The binder covers a patch of a bacterial flavodoxin-like domain-containing protein where an exposed β-strand edge runs between two helices. The strand offers backbone hydrogen bonds, one helix presents glutamates, and the other lines a largely hydrophobic hollow. All effects on binding described here, like the structures themselves, come from a structure prediction model and not from experiments.

Target sequence: MEATVNAIVIYESLTGNTKKAAGFIVDELIANGVAALACPTTDVDYQSLANADLVIVGSWTDGLFLFGQKPASAGRLSQIPFLAGKQAAVFCTYALETGKTLEKLEAIISDRGAEVVGGMAIRRNKLQEGSAEFVARLLGVVAV

Starting binder sequence: MSERERRREKRRRLREIAREEWEREVKERGLDPADVAFPYFIAPEDLENPEKFKTYSASLEPQ

This is the structural model for those sequences.
């Protein structure tokens, strides 16, 4: 008897690219037999989050935060509950460069107690392809 | 220091090594860093074997 893995994608998006990537990630997870849904950081389905085995957190990279580049919603991301003891992965979407955005996002989620097994930046002009690669690499390393 | 914190520190060190390798390979191949993703995924059992992972995206390899 095999357990069903439950995943949730929590995203912060400004122009829609990260939301699109989250949707492609959910579609790819479902295609691989993983129950999944996506929520914005402003409207998290906390019951789904509490029940999730795998938490995926995505944000975006830009120059709007010149005084210390970081994910756009660090405050909201730092308040996500139910992360302790869970496996997690992070992603960011980008146009030109990612800087330290992915590393900062990883730190925020790991500081909440999750086991962050990796991450990947996804280029905005290859959202579907990059999201599929993200899922393939992630499912190759998660423990379940 | 808890076991999770030890694994986190090990992942941080491996990420530094992998980023240096990725940067070197991008430069040696004459690639644009914007075209080559830095995927960083390490299974728990591979934390002691850093030479076993690759850090660039096949979807972003030059055509």
């Amino acid at each position: 008897m095999e357990a069903t893995v439950n995943a949730i994608v929590i995203y912060e998006s400004l122009t829609g690219n990260t939301k699109k990537a989250a949707g492609f990630i959910v579609d790819e997870l479902i295609a691989n037999g993983v129950a999944a849904l996506a929520c914005p950081t402003t409207d998290v389905d906390y019951q789904s989050l509490a029940n999730a085995d795998l938490v995926i957190v995505g944000s975006w990279t830009d120059g709007l935060f010149l005084f210390g580049q970081k994910p756009a919603s660090a405050g909201r991301l730092s308040q996500i509950p139910f992360l302790a003891g869970k496996q997690a992965a992070v992603f960011c979407t980008y146009a030109l460069e990612t800087g330290k955005t992915l590393e900062k996002l990883e730190a925020i989620i790991s500081d909440r107690g999750a086991e962050v097994v990796g991450g990947m930046a996804i280029r905005r002009n290859k959202l579907q392809e990059g999201s599929a690669e993200f899922v393939a690499r992630l499912l190759g390393v998660v423990a379940v | 220091m808890s076991e999770r914190e030890r694994r986190r520190e090990k992942r941080r060190r491996l990420r530094e090594i992998a980023r240096e390798e990725w940067e070197r390979e991008v430069k040696e191949r004459g690639l644009d860093p914007a075209d080559v993703a830095f995927p960083y995924f390490i299974a728990p059992e591979d934390l002691e074997n850093p030479e076993k992972f690759k850090t660039y995206s096949a979807s972003l390899e030059p055509q």

In the starting design, a short binder strand pairs with the target's edge: Y40 makes a backbone hydrogen bond with target G119, and I42, just past the strand, with target V117. Between them, binder F41 points into the hollow. Arginines along the binder's first helix meet acidic target residues, including E103, E106 and E115. Each step mutates the current lead, the best design so far, beginning with this one.

## Step 1: Positions 39, 44 and 58

With P39M, P44R and A58V, the binder is predicted to bind far more weakly, and the mutations are dropped. In the current lead, P39 rests against target M120 and R137, P44 in the second helix grazes target V141, and loop residue A58 has no lasting contact. The variant cannot be placed reliably on the target. Replacing two prolines may loosen the backbone around the pairing strand, but no one mutation can be blamed.

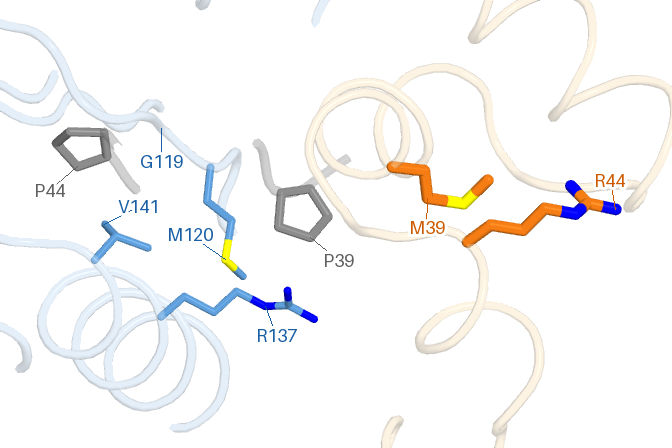
P39M and P44R, overlaid on the earlier pose near target M120, R137 and V141, with old side chains in gray, new ones in orange and target residues in blue. Each close-up shows one of several predicted models, with close polar atoms joined by dashes; some don't hold up in repeat predictions, and the text doesn't count them.

## Step 2: Position 42

I42V leaves predicted affinity about the same, so isoleucine stays. Valine keeps the backbone hydrogen bond with target V117. Both side chains are hydrophobic and branch at the β-carbon, and isoleucine's extra carbon appears to add little.

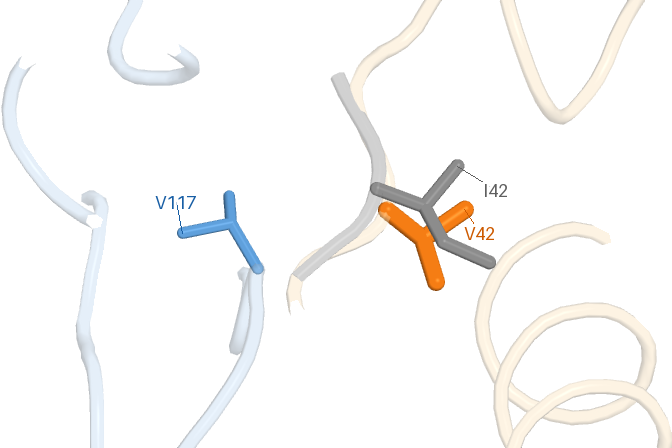
I42V beside target V117.

## Step 3: Positions 34, 43 and 57

The combination A34I, A43T and S57H ranks lower and is set aside. All three lie in binder loops. Beforehand, A34 touches target L96 and hydrogen-bonds through its backbone to Y94, A43 sits against target V141, and S57 has no regular partner. Larger side chains might crowd the alanine sites, though the variant's position is too uncertain to tell.

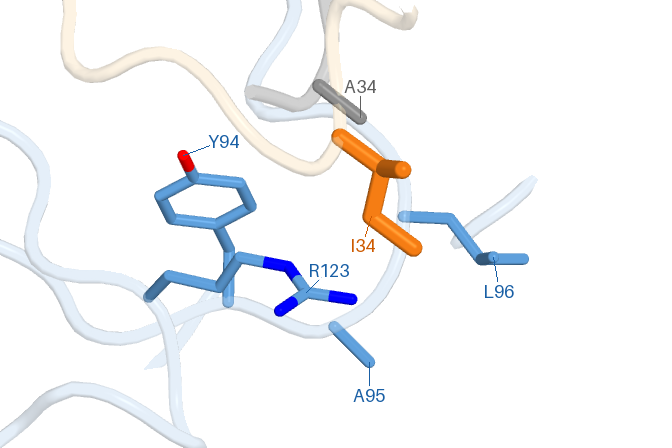
A34I near target Y94, L96 and R123.

## Step 4: Position 42

Predicted affinity decreases sharply with I42E, which is not kept. Isoleucine's backbone bonds to target V117, whereas the glutamate variant has no dependable bound arrangement. Since valine is tolerated, a plausible reading is that a charged side chain without β-branching poorly supports the extended backbone needed for pairing.

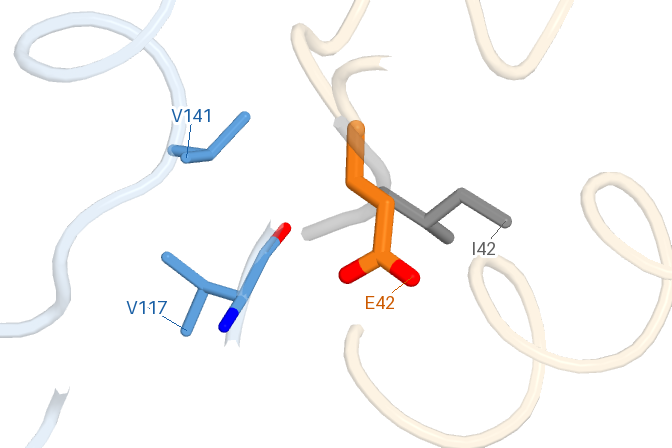
I42E with target V117 and V141.

## Step 5: Positions 15, 40 and 57

R15K, Y40N and S57Q together rank far lower, leaving the current lead unchanged. Binder R15 forms salt bridges with target E103 and E106, while Y40 lies over target G118 and pairs with G119. Lysine keeps the charge but lacks arginine's broad hydrogen-bonding group, and asparagine favors strands less than tyrosine does. Either could matter, but the model gives no trustworthy complex to inspect.

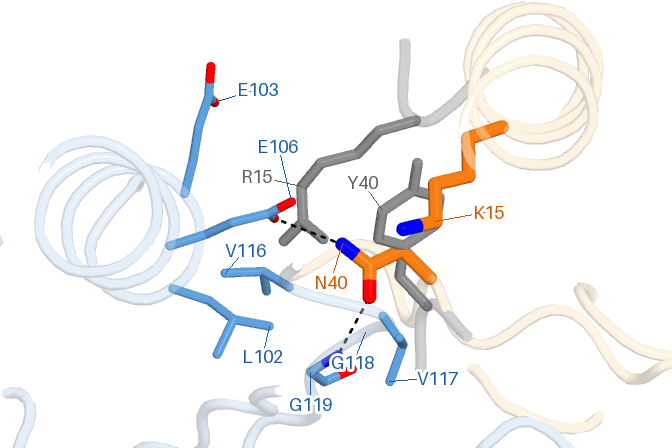
Y40N and R15K near target E103, E106, G118 and G119.

## Step 6: Position 41

The F41D variant is predicted to bind much more weakly and is discarded. Phenylalanine fills the space between target strand residues G118, G119 and M120 and target helix residues F134, R137, L138 and V141. With aspartate, no convincing placement emerges. A short, charged side chain would probably leave this hollow unfilled while paying a heavy price for shedding water.

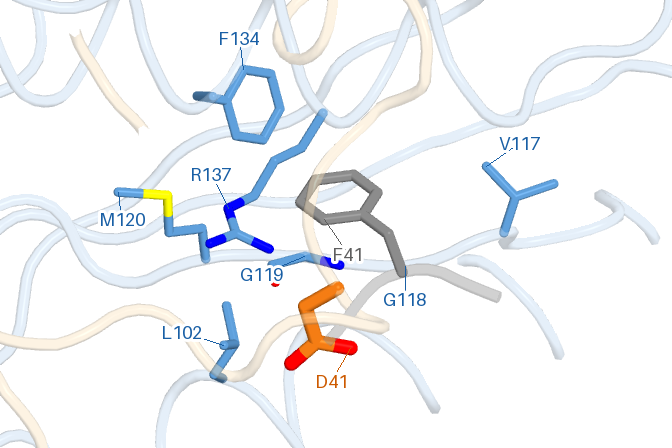
F41D, overlaid on the earlier pose, among target G118, G119, M120, F134 and R137.

## Step 7: Position 39

With P39Q, predicted affinity increases greatly, and the variant becomes the current lead. Glutamine retains proline's contact with target M120 and adds hydrogen bonds to target E133 and R137. Next door, binder F38 gains a backbone hydrogen bond with target A121 and settles against L102. Farther away, binder R4 loses contacts around target S110, G113 and A114.

Removing proline's ring may let the strand pairing extend, while the amide suits the charged rim of the hollow. Methionine also removed the ring in step 1, but its companion mutations prevent a clean comparison.

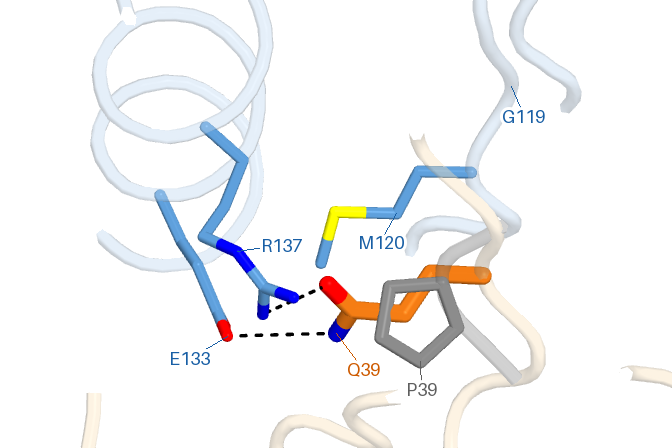
P39Q with target M120, E133 and R137.

## Step 8: Position 37

A37G ranks about level with the current lead and is not adopted. This loop alanine only brushes target Y94, M120 and A121. Glycine makes a backbone hydrogen bond to Y94, but binder A34 and F38 lose their packing against target L96 and L102, respectively. The gain and losses may cancel.

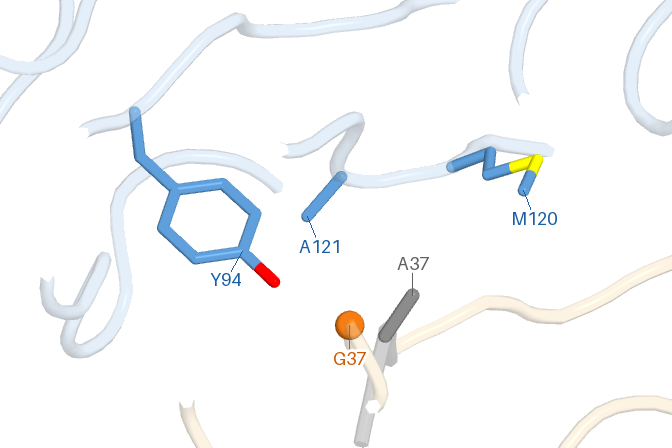
A37G near target Y94, M120 and A121.

## Step 9: Position 42

The binder carrying I42L is predicted to bind more weakly, so isoleucine remains. The backbone bond to target V117 survives. Elsewhere, binder R11 slips off V117 and Y40 loses a hydrogen bond to target E106, although A37 gains some packing. Leucine is the same size as isoleucine but branches one carbon farther out. Taken with valine and glutamate, it suggests a preference for β-branching, which favors an extended backbone.

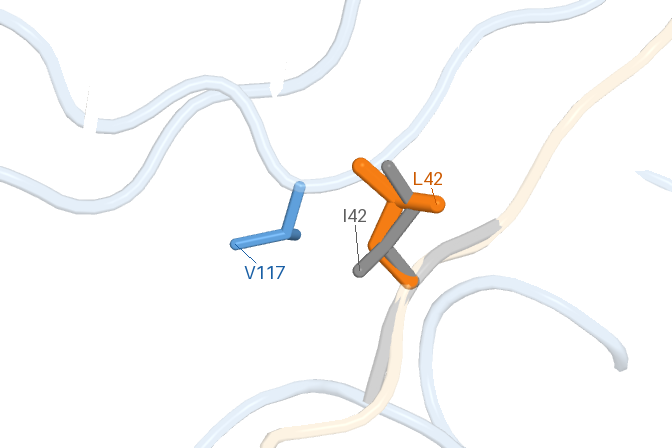
I42L beside target V117.

## Step 10: Position 41

Predicted affinity decreases with F41L, and the mutation is left behind. Leucine still touches target R137, L138 and V141 but no longer reaches G118, G119, M120 or F134. Hydrophobic character alone seems insufficient: spanning the hollow from helix to strand apparently takes a larger, flat side chain.

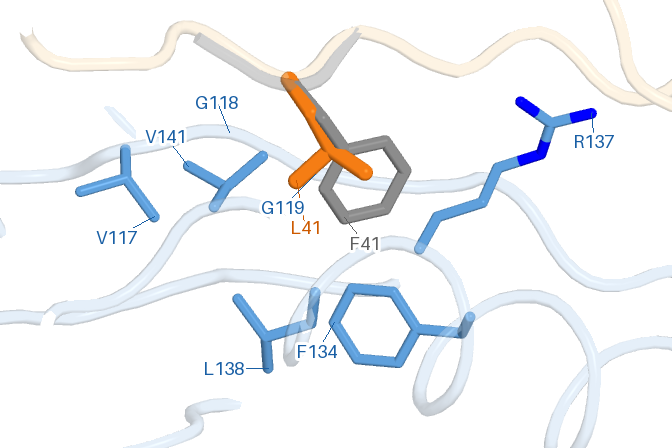
F41L among target G118, G119, F134, R137, L138 and V141.

## Step 11: Positions 19, 34 and 63

R19Y, A34E and Q63R yield a design that ranks far lower and is not retained. In the first helix, R19 had a salt bridge with target E103 and a hydrogen bond to the G99 backbone; tyrosine makes neither. E34 preserves alanine's contacts and adds a salt bridge with target R123, while terminal R63 finds no stable partner. Losing the arginine at 19 is a plausible cause, though it is not isolated. A new salt bridge does not guarantee a better prediction overall.

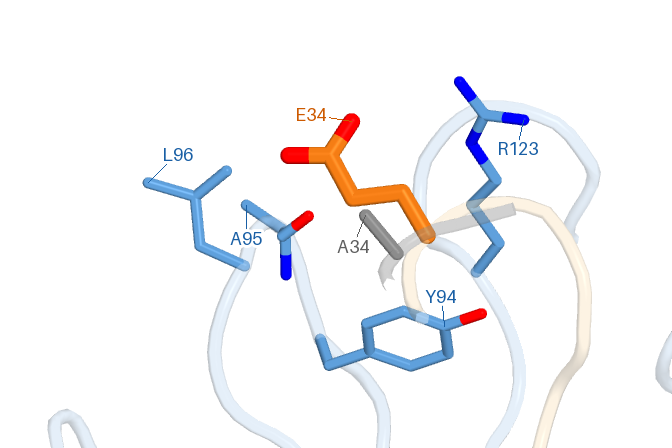
A34E with target Y94, L96 and R123.

## Step 12: Positions 11, 38 and 56

With R11M, F38I and Y56L, the binder is predicted to bind more weakly, and the current lead stands. Methionine still touches target V117 but cannot replace arginine's salt bridge with E115. I38 maintains the contacts with target L102 and A121. L56 lets go of target R137, which binder T55 picks up, and Q39 loses its bond to target E133. The missing charge pair may contribute, but the effects cannot be separated.

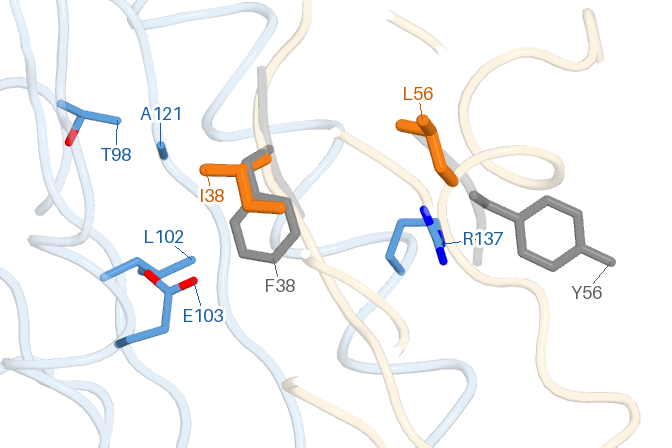
F38I and Y56L with target L102, A121 and R137.

## Step 13: Position 56

Y56E makes little difference to predicted affinity and is not carried forward. Tyrosine lies against target R137 and bonds to it through the backbone, whereas glutamate has no persistent contact. Binder Q39 also loses its hydrogen bond to target E133. These interactions therefore seem dispensable here, hinting that the decline in step 12 has another source.

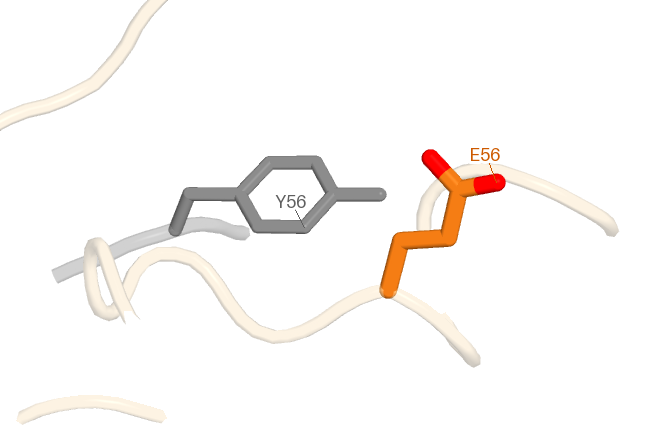
Y56E, with the old binder overlaid on the new pose and no target residue near enough to draw.

## Step 14: Positions 4, 10 and 41

The variant with R4T, K10L and F41W is predicted to bind more tightly and becomes the current lead, with Q39 retained. In the first helix, R4 was only skimming the target, and neither T4 nor either residue at 10 makes a steady contact. Tryptophan spans the hollow, touching all of phenylalanine's partners except target M120.

Binder A37 now leans on target Y94 and A121, and Y56 bonds to target E133, while Q39 loses its bond to target R137 and Y40 sheds some packing. The larger ring may fill the hollow better, but the helix mutations could also contribute.

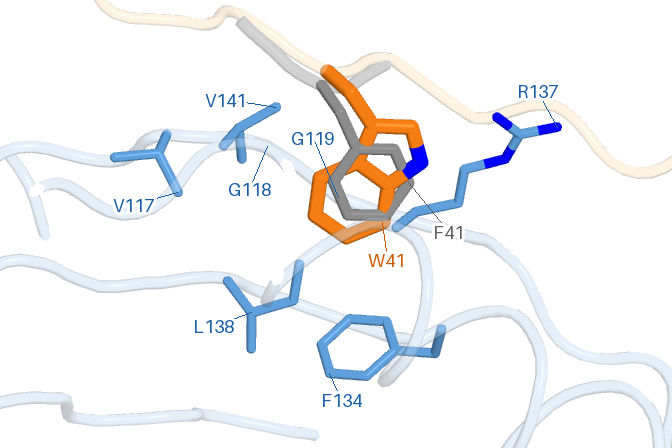
F41W among target G118, G119, F134, R137, L138 and V141.

## Step 15: Positions 4, 44 and 57

Predicted affinity decreases steeply with T4R, P44L and S57A, and none is kept. In the current lead, T4 and S57 have no consistent partners and P44 only grazes target V141 and A143. The variant cannot be positioned with confidence, so contacts do not explain the drop. Both variants replacing P44, here and in step 1, fare badly, suggesting without proving that this proline shapes the binder's second helix.

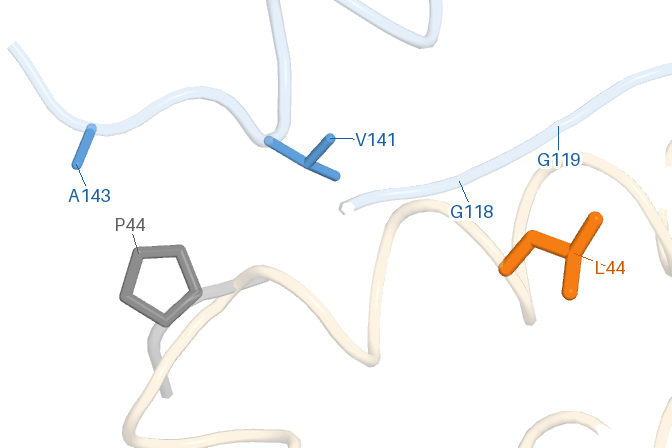
P44L, overlaid on the earlier pose, near target V141 and A143.

## Step 16: Positions 11, 40 and 41

R11W, Y40H and W41A rank far below the current lead and are rejected. They replace the arginine paired with target E115, the tyrosine bonded to target E106 and G119, and the tryptophan in the hollow. No reliable complex is obtained. Emptying the hollow would fit steps 6 and 10, although the other two mutations may add to the loss.

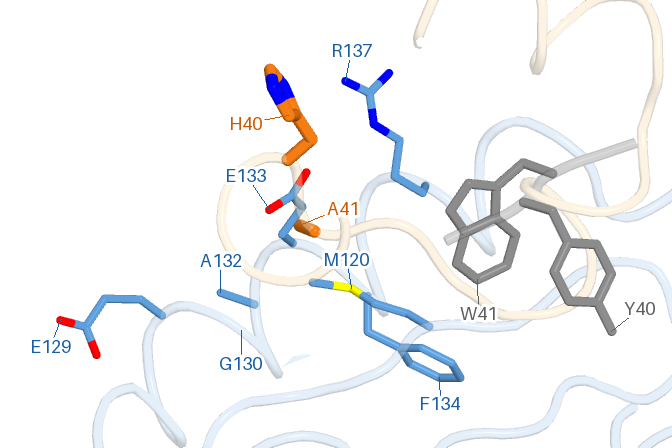
W41A and Y40H, overlaid on the earlier pose, with target M120, E133, F134 and R137.

## Step 17: Position 59

Predicted affinity is essentially unchanged by S59Q, so serine stays. This loop residue has no lasting target contact in the current lead, and the longer glutamine just reaches target R137, apparently too lightly to matter.

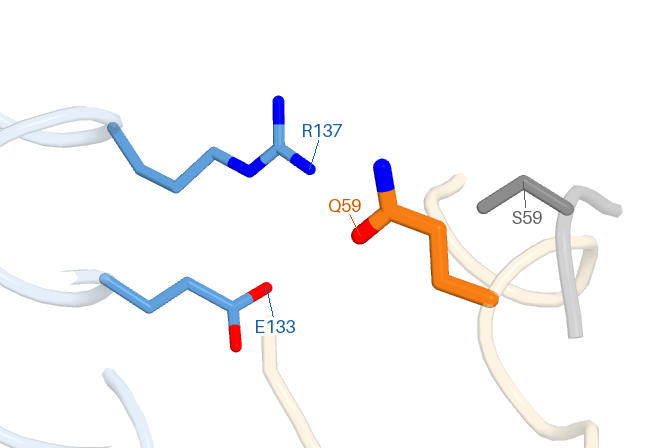
S59Q near target E133 and R137.

## The resulting design

The best design overall is the one from step 14, carrying R4T, K10L, P39Q and F41W. It ranks far higher than the start, and its interface is modelled with confidence.

Final binder sequence: MSETERRRELRRRLREIAREEWEREVKERGLDPADVAFQYWIAPEDLENPEKFKTYSASLEPQ

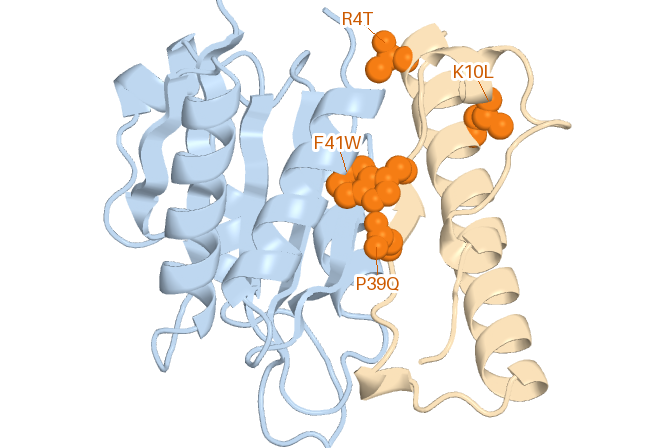
The whole final complex, with the target in pale blue, the binder in pale orange and side chains that differ from the start as orange spheres.

## What this target wants

The predictions favor a binder whose residues 38, 40 and 42 pair their backbones with target A121, G119 and V117. Within that stretch, glutamine at 39 gives the clearest single gain over the starting design, lying on target M120 with its amide near E133. Position 41 calls for a large aromatic ring, phenylalanine or tryptophan, and position 42 for a β-branched hydrophobic residue, isoleucine or valine.

Around this core, the favored design keeps tyrosine at 40, alanines at 34 and 43, proline at 44, and arginines at 11, 15 and 19 facing target E115, E106 and E103. Support for these is less direct, since each is changed only in combination. Loop positions 37, 56 and 59 tolerate the single mutations tried. The predictions argue most clearly against an acidic residue at 41 or 42, leucine at either position, and proline at 39.